The target was the acyl carrier protein from Pseudonocardiaceae.

Target sequence: MEDQVERIRAVISRVLGVEPERVGPDTSFLAELGADSMMLIELLANLEIEYDIEVDESELAHLVDLRSVLDVLARARQA

Starting minibinder sequence: SVKERIFRSLPRLRDLLIGIGENPNPSEDQDELAKLFFPDPKDLEEFFKNPKKAADAAIADFRERIEKELQ

Folding the sequences together gives this model.
């Protein structure tokens, strides 16, 4: 559980080009970390490859902070 | 590859954007996502005015940018 959180934080940090310490659970990728649309698309791709999953269309709008990403991935892996 | 995965995700992203733009009461997350893809307020206004056209144009632009990087 904690290892998964840090693994995902690291992916987000790497894709967005920010220090992991800046990636809080409710920290907005757009408003606070300066993410653009290409970075979000790259994040989606990296997560899907990392976990060998396909995130459902209805969940894509939730990829806006660390907490929401974790929730989406948890749901995708239980399916 | 990451680039190939991005390319395959574009239809889902197109449908997502259309759904957001056609929603009369978008959620906070949907509004934030729309601003991510259309950060210029003028473009965002056009997106909500004609969601399908704006989404098609945005996805076509991403597809072109990604194809150039694959070459």
């Amino acid at each position: 559980m904690e290892d998964q959180v840090e693994r995902i934080r690291a992916v987000i940090s790497r894709v967005l080009g920010v220090e992991p310490e800046r990636v809080g659970p409710d920290t907005s990728f757009l408003a606070e970390l300066g993410a653009d649309s290409m970075m979000l698309i790259e994040l989606l791709a990296n997560l899907e490859i990392e976990y060998d999953i396909e995130v459902d269309e209805s969940e894509l709008a939730h990829l806006v902070d660390l907490r929401s990403v974790l929730d989406v991935l948890a749901r995708a892996r239980q399916a | 590859s990451v680039k190939e995965r991005i390319f395959r995700s574009l239809p889902r992203l197109r449908d997502l954007l259309i759904g957001i733009g056609e929603n009369p009461n978008p959620s906070e997350d949907q509004d934030e996502l729309a601003k991510l893809f259309f950060p210029d307020p003028k473009d965002l206004e056009e997106f909500f005015k004609n969601p399908k056209k704006a989404a098609d144009a945005a996805i076509a632009d991403f597809r072109e940018r990604i194809e150039k990087e694959l070459q």

All structures and binding outcomes described here were computed, not measured.

The first candidate combined Val2→Glu + Leu13→Gly + Phe37→Ile, and it underperformed the starting design in silico. Binder Val2 had rested against target Ile49, while binder Leu13 and Phe37 had converged on target Ile41 from helices 1 and 2. The mutant could not be placed reliably on the target, so its contacts were unknown. Losing so much hydrophobic surface was a plausible cause, but no single mutation could be blamed.

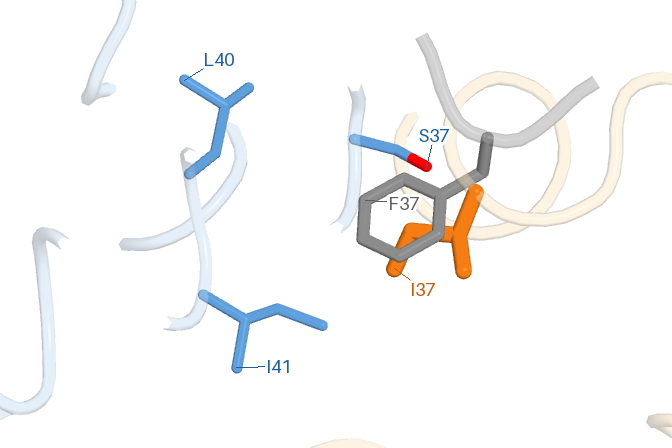
Phe37→Ile beside target Ser37, Leu40 and Ile41, with the old side chain in gray, the new one in orange and the target's residues in blue. Dashes in these pictures mark polar contacts in a single prediction; only those that persist from model to model count as bonds in the text.

Leu13→Ile, also made on the starting design, gave a far higher predicted affinity. The leucine had touched only target Ile41, whereas the isoleucine reached Glu57 and Leu60 too. Elsewhere, binder Ser9 gained a hydrogen bond to target Glu57, and binder Arg65 a salt bridge to target Asp36. Leucine and isoleucine are isomers, so the benefit presumably came from shape, with a branch nearer the backbone fitting this surface better. Ile13 was carried forward.

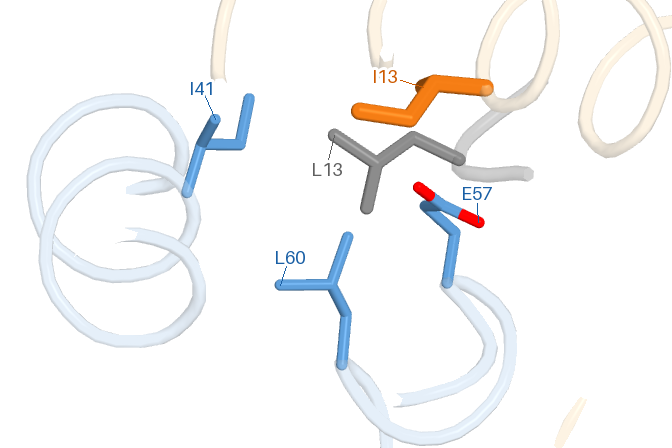
Leu13→Ile with target Ile41, Glu57 and Leu60.

With Asp29→His in helix 2, the candidate underperformed the best design so far by a wide margin in silico. The aspartate had hydrogen-bonded to target His62; the histidine lay against target Val64 instead, and the binder shifted. In helix 1, Ser9 and Arg12 left target Glu57, and the arginine returned to its starting partners on the target: Glu48, Glu54 and the backbone of Val55. Losing one polar anchor seemed to disturb distant contacts.

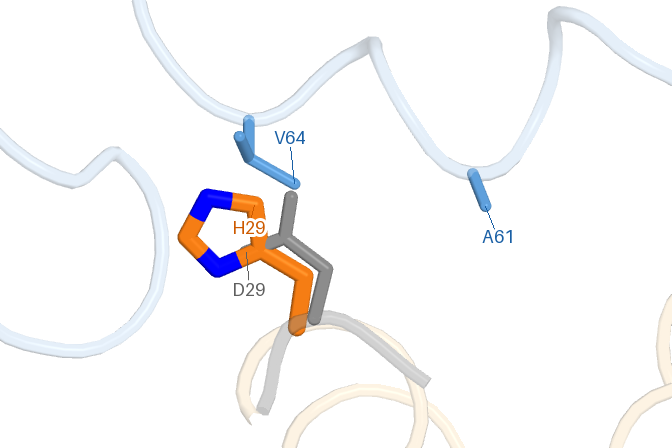
Asp29→His near target Ala61 and Val64, with the old binder laid onto the new pose.

Predicted affinity was higher after Phe62→Leu in helix 4, and the mutation was kept. The ring had contacted target Met38 and Ile41, while the leucine touched only Met38 in this model. The contacts alone did not explain the gain, though a smaller side chain may have been easier to accommodate.

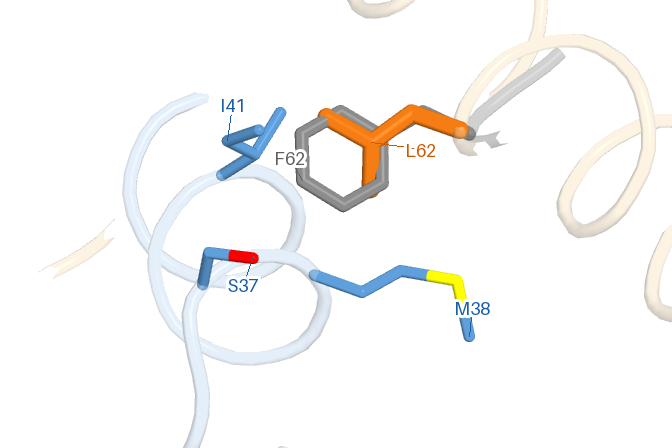
Phe62→Leu beside target Ser37, Met38 and Ile41.

The next candidate, Phe37→Tyr, strongly underperformed in silico. The phenylalanine had packed against target Ser37, Ile41 and Leu60, and the tyrosine kept the first two but lost Leu60. Binder Ser9 and Arg12 again gave up their bonds to target Glu57, the arginine turning to target Glu48. A hydroxyl is costly to bury without a partner, which probably made it a poor fit for this largely nonpolar patch.

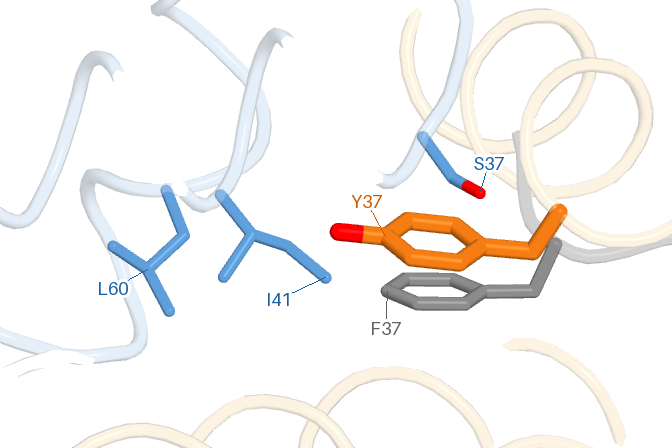
Phe37→Tyr among target Ser37, Ile41 and Leu60.

At the neighboring position, Leu36→Arg lowered predicted affinity sharply. The leucine had sat among target Leu30, Ser37 and Leu40. Of these the arginine retained only Leu40, adding a hydrogen bond to the backbone of target Ala61. That bond apparently could not repay the lost packing and the cost of bringing a charge close to hydrophobic side chains.

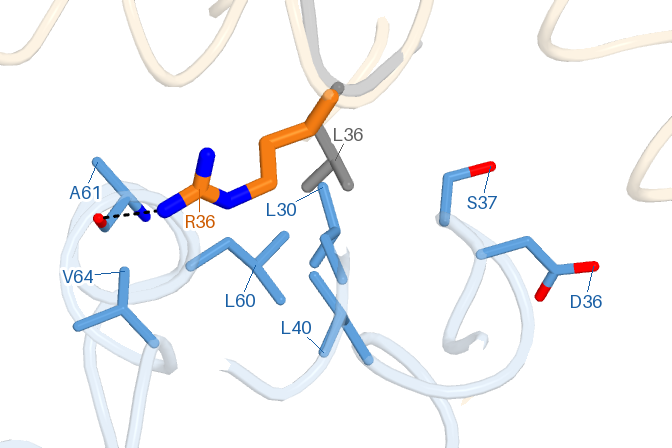
Leu36→Arg with target residues including Leu30, Ser37, Leu40 and Ala61.

Near the binder's C-terminus, Leu70→Phe outperformed the best design so far in silico. The leucine had made no persistent contact with the target, and the phenylalanine only grazed target Glu42, while binder Ile6 lost its contact with target Ala45. These changes offered no clear reason for the improvement. Phe70 joined Ile13 and Leu62 in the design carried forward.

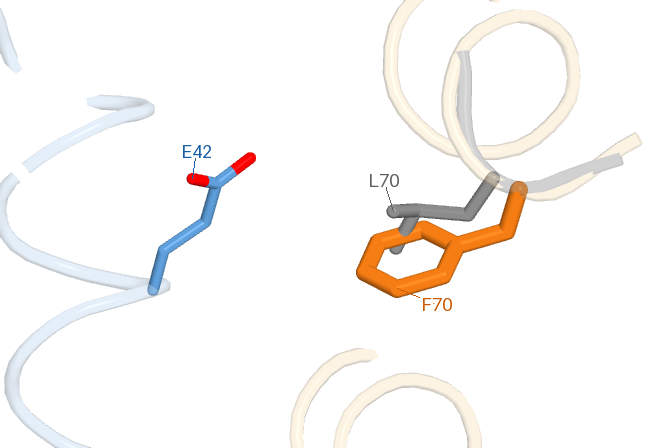
Leu70→Phe near target Glu42.

Reversing a charge in helix 1 with Arg5→Glu left predicted affinity far lower. The arginine had lain along target Ala45, Glu48 and Ile49, forming a salt bridge with Glu48 and a hydrogen bond to the backbone of target Ile53. The glutamate kept the packing but lost both polar interactions, and probably repelled Glu48. Binder Arg12 moved over to that same target residue, as it and Ser9 released target Glu57.

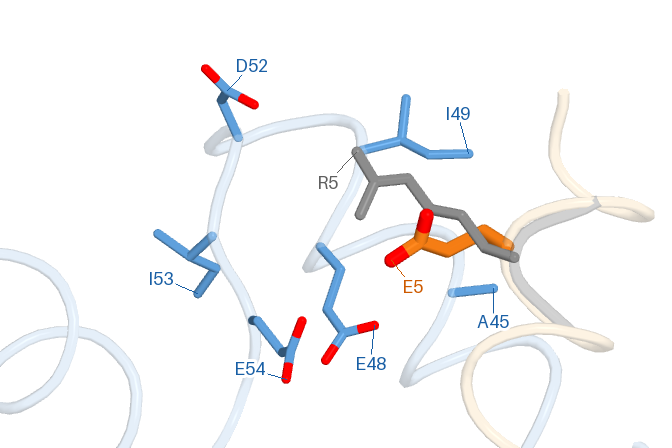
Arg5→Glu with target residues including Ala45, Glu48, Ile49 and Ile53.

Ile6→Leu left predicted affinity about the same and was not adopted. Both side chains contacted target Ile41 and Glu42, and the leucine also reached Ala45. Helix 2 picked up contacts with target Ser58 and Ala61, while binder Glu69 lost target Met38. Either aliphatic shape seemed acceptable here, and the added contacts brought no evident advantage.

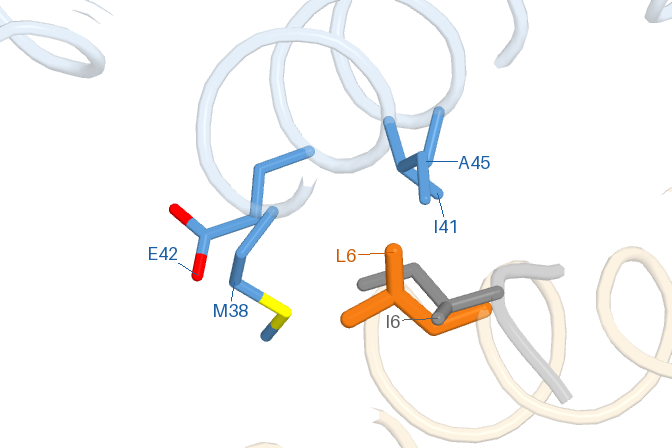
Ile6→Leu beside target Met38, Ile41, Glu42 and Ala45.

Another candidate at that position, Ile6→Glu, underperformed in silico. The glutamate still lay against target Ile41 and Glu42, but now placed a negative charge beside a hydrophobic residue and another acid, a likely penalty on both counts. Binder Ser9 and Arg12 also withdrew from target Glu57, with the arginine pairing with target Glu48.

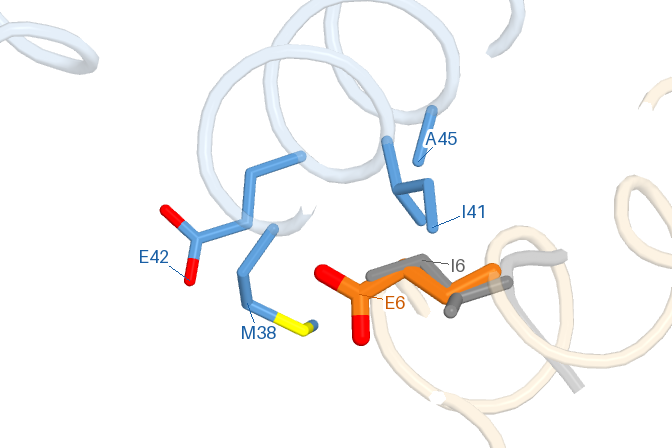
Ile6→Glu beside target Met38, Ile41, Glu42 and Ala45.

The combination Ile6→Leu + Arg12→His + Glu69→Arg performed on a par with the best design so far in silico. Binder Leu6 again added target Ala45. Binder His12 stayed against target Glu57 without the arginine's salt bridge, and binder Ile13 lost target Leu60. At binder position 69, arginine turned a like-charge encounter with target Glu42 into a salt bridge. Gains and losses may have canceled, and the set was not retained.

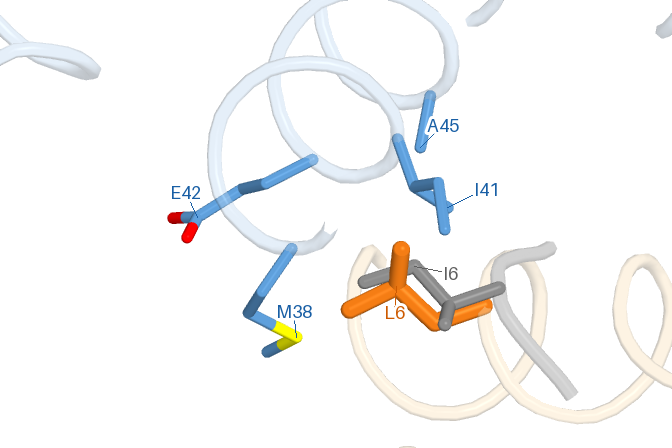
The Ile6→Leu mutation of this candidate, with target Met38, Ile41, Glu42 and Ala45.

Predicted affinity was much lower for Leu10→Tyr + Arg12→Tyr + Ile13→Lys, all in helix 1. Binder Leu10 had only brushed target Ile41, but Arg12 had paired with target Glu57, and Ile13 had fitted against target Ile41, Glu57 and Leu60. No dependable pose emerged for the mutant. A lysine in place of the hydrophobic Ile13 was a natural suspect, although its effect could not be separated from those of the tyrosines.

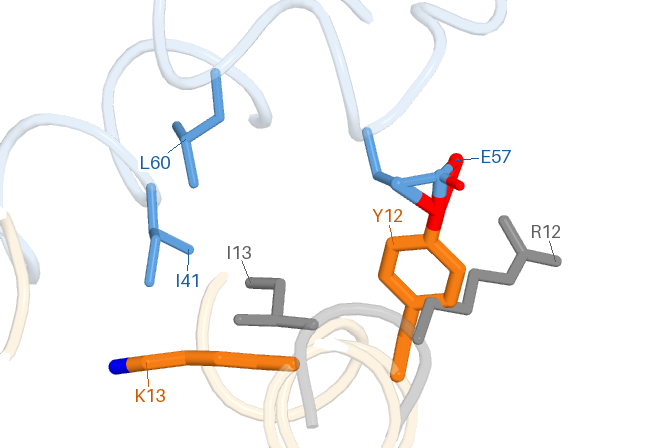
Ile13→Lys and Arg12→Tyr with target Ile41, Glu57 and Leu60.

Arg5→Tyr + Ser9→Tyr + Leu16→Asn underperformed heavily in silico. Binder Tyr5 preserved the packing on target Ala45, Glu48 and Ile49, but not the salt bridge or backbone hydrogen bond. Binder position 9 traded target Glu57 for contact with Leu44 and a hydrogen bond to Glu48. Binder Asn16 scarcely reached target Glu57 and Ser58, where the leucine had rested. The new contacts apparently fell well short of replacing the old ones.

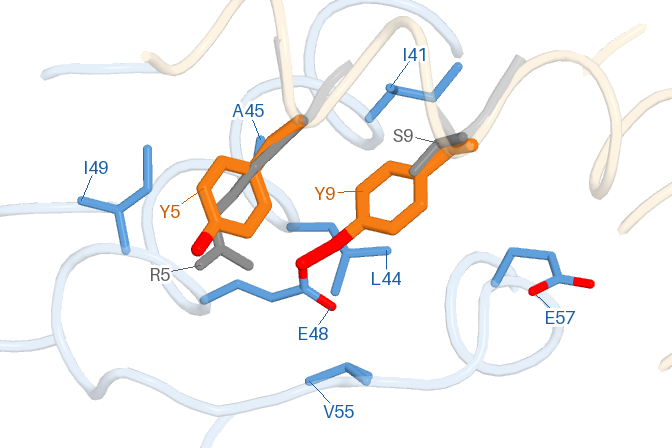
Arg5→Tyr and Ser9→Tyr with target residues including Leu44, Ala45, Glu48, Ile49 and Glu57.

For Arg5→Trp + Leu36→Gln + Leu62→Asp, predicted affinity was far lower than for the best design so far. The tryptophan covered target Leu44, Ala45 and Glu48, with a hydrogen bond to Glu48 in place of the salt bridge. The glutamine lost target Ser37 and bonded to the backbone of target Leu60, and the aspartate put a charge against target Met38, where leucine had been. Each change could plausibly have contributed.

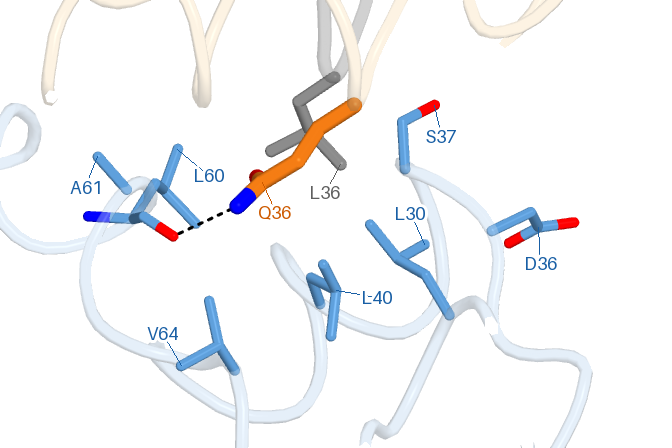
Leu36→Gln with target residues including Leu30, Ser37, Leu40 and Leu60.

On its own, Arg5→Val underperformed by a large margin in silico. The valine kept target Ala45 and Ile49 but reached neither Glu48 nor the Ile53 backbone. Binder Arg12 took up target Glu48, and binder Ser9 lost target Glu57. Since valine introduces no repulsive charge, this result suggested that the arginine's length and polar bonds mattered in their own right.

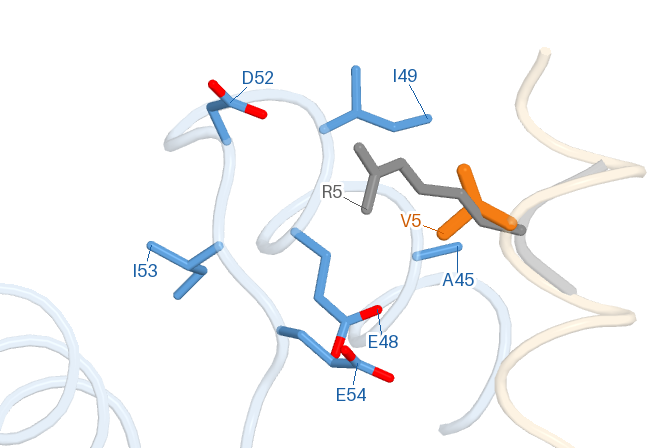
Arg5→Val with target residues including Ala45, Glu48, Ile49 and Ile53.

The Leu36→Phe candidate had a much lower predicted affinity. The ring met the same target residues as the leucine, Leu30, Ser37 and Leu40, so a change of partners could not account for the drop. Taken with the arginine result, it hinted that the site suited leucine's size and shape, and that hydrophobicity was not enough.

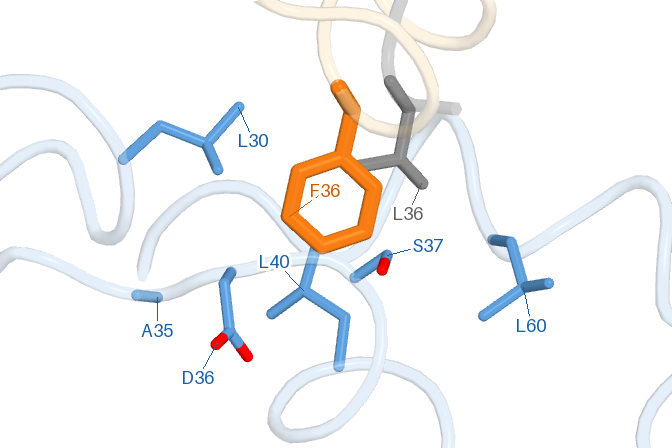
Leu36→Phe with target residues including Leu30, Ser37 and Leu40.

In helix 1, Leu16→Tyr greatly underperformed in silico. Both side chains lay on target Glu57 and Ser58, but with tyrosine present, binder Ser9 lost its hydrogen bond to Glu57 and binder Asp29 no longer packed against target His62. The larger ring may have altered how the binder sat, at a cost that new contacts with target Ala45 and Glu42 did not offset.

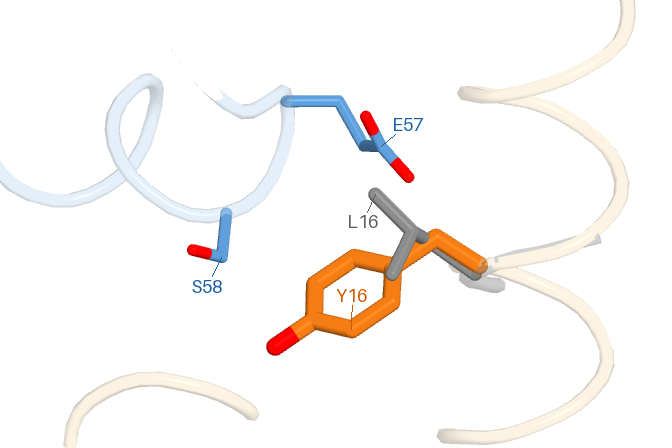
Leu16→Tyr beside target Glu57 and Ser58.

Ile13→Ala + Leu33→Val + Arg65→His brought predicted affinity far lower. Binder Ala13 made only glancing contact with target Ile41 and Leu60, and binder position 33 moved from target Leu60 to Ala61. Binder His65 lacked the salt bridge to target Asp36 and hardly met Met38. Once more, binder Ser9 and Arg12 left target Glu57. All the replacements were smaller and probably left the interface underfilled, though their separate shares were unknown.

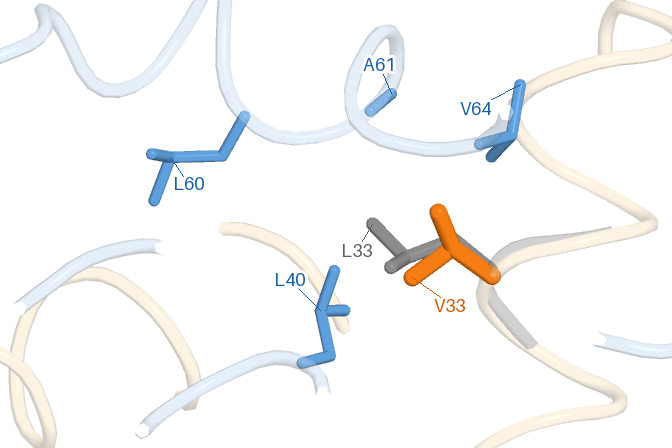
Leu33→Val near target Leu40, Leu60, Ala61 and Val64, with the old binder laid onto the new pose.

The candidate carrying Glu32→Ala + Leu33→Ile + Glu69→Arg outperformed the best design so far in silico, and all three mutations were kept. Binder Ala32, like the glutamate, only skimmed target Ala61, and binder position 33 exchanged target Leu60 for Ser58 and Ala61. Binder Arg69 gave up target Met38 but formed a salt bridge with Glu42, where two acids had faced each other. Binder Asp29 and Phe70 gained packing on target Ala61 and Glu42 respectively, although binder Ser9 lost its hydrogen bond. Better charge matching may have helped, but Glu69→Arg had also appeared in a neutral combination and was never tested alone.

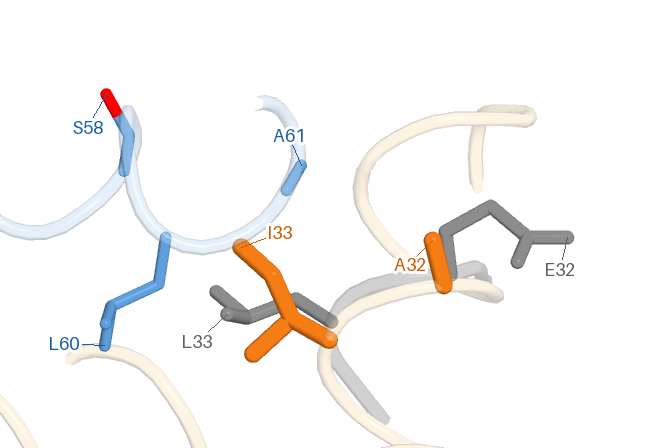
Leu33→Ile and Glu32→Ala with target Ser58, Leu60 and Ala61.

That candidate was the best overall, with a predicted affinity far higher than the starting design's and a confidently modelled interface. It differed from the start by Leu13→Ile + Glu32→Ala + Leu33→Ile + Phe62→Leu + Glu69→Arg + Leu70→Phe.

Final sequence: SVKERIFRSLPRIRDLLIGIGENPNPSEDQDAIAKLFFPDPKDLEEFFKNPKKAADAAIADLRERIEKRFQ

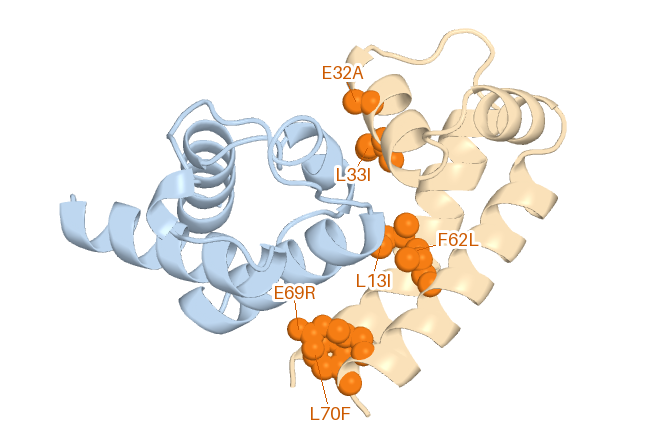
The final complex, with the target in pale blue, the binder in pale orange and the side chains that differ from the start as orange spheres.

Overall, the predictions favored a closely fitted hydrophobic center over target Met38, Leu40, Ile41 and Leu60. On the binder, that meant isoleucine at 13, leucine at 36, phenylalanine at 37 and leucine at 62, with either isoleucine or leucine at 6. Toward the edges, leucine was preferred to tyrosine at 16 and phenylalanine to leucine at 70, while Ala32 and Ile33 were supported only as part of a combination.

Around that center, the predictions favored arginines facing the target's acids: binder Arg5, Arg12, Arg65 and Arg69 paired with target Glu48, Glu57, Asp36 and Glu42 respectively, although only Arg5 was tested by single mutations. They also favored keeping binder Asp29 bonded to target His62. The changes to avoid were acids at binder positions 5 and 6, a short side chain at 5, and larger or more polar replacements at 36 and 37. Several candidates with lower predicted affinity shared a move of binder Arg12 from target Glu57 to Glu48, a possible warning that a local mutation had disturbed the wider fit.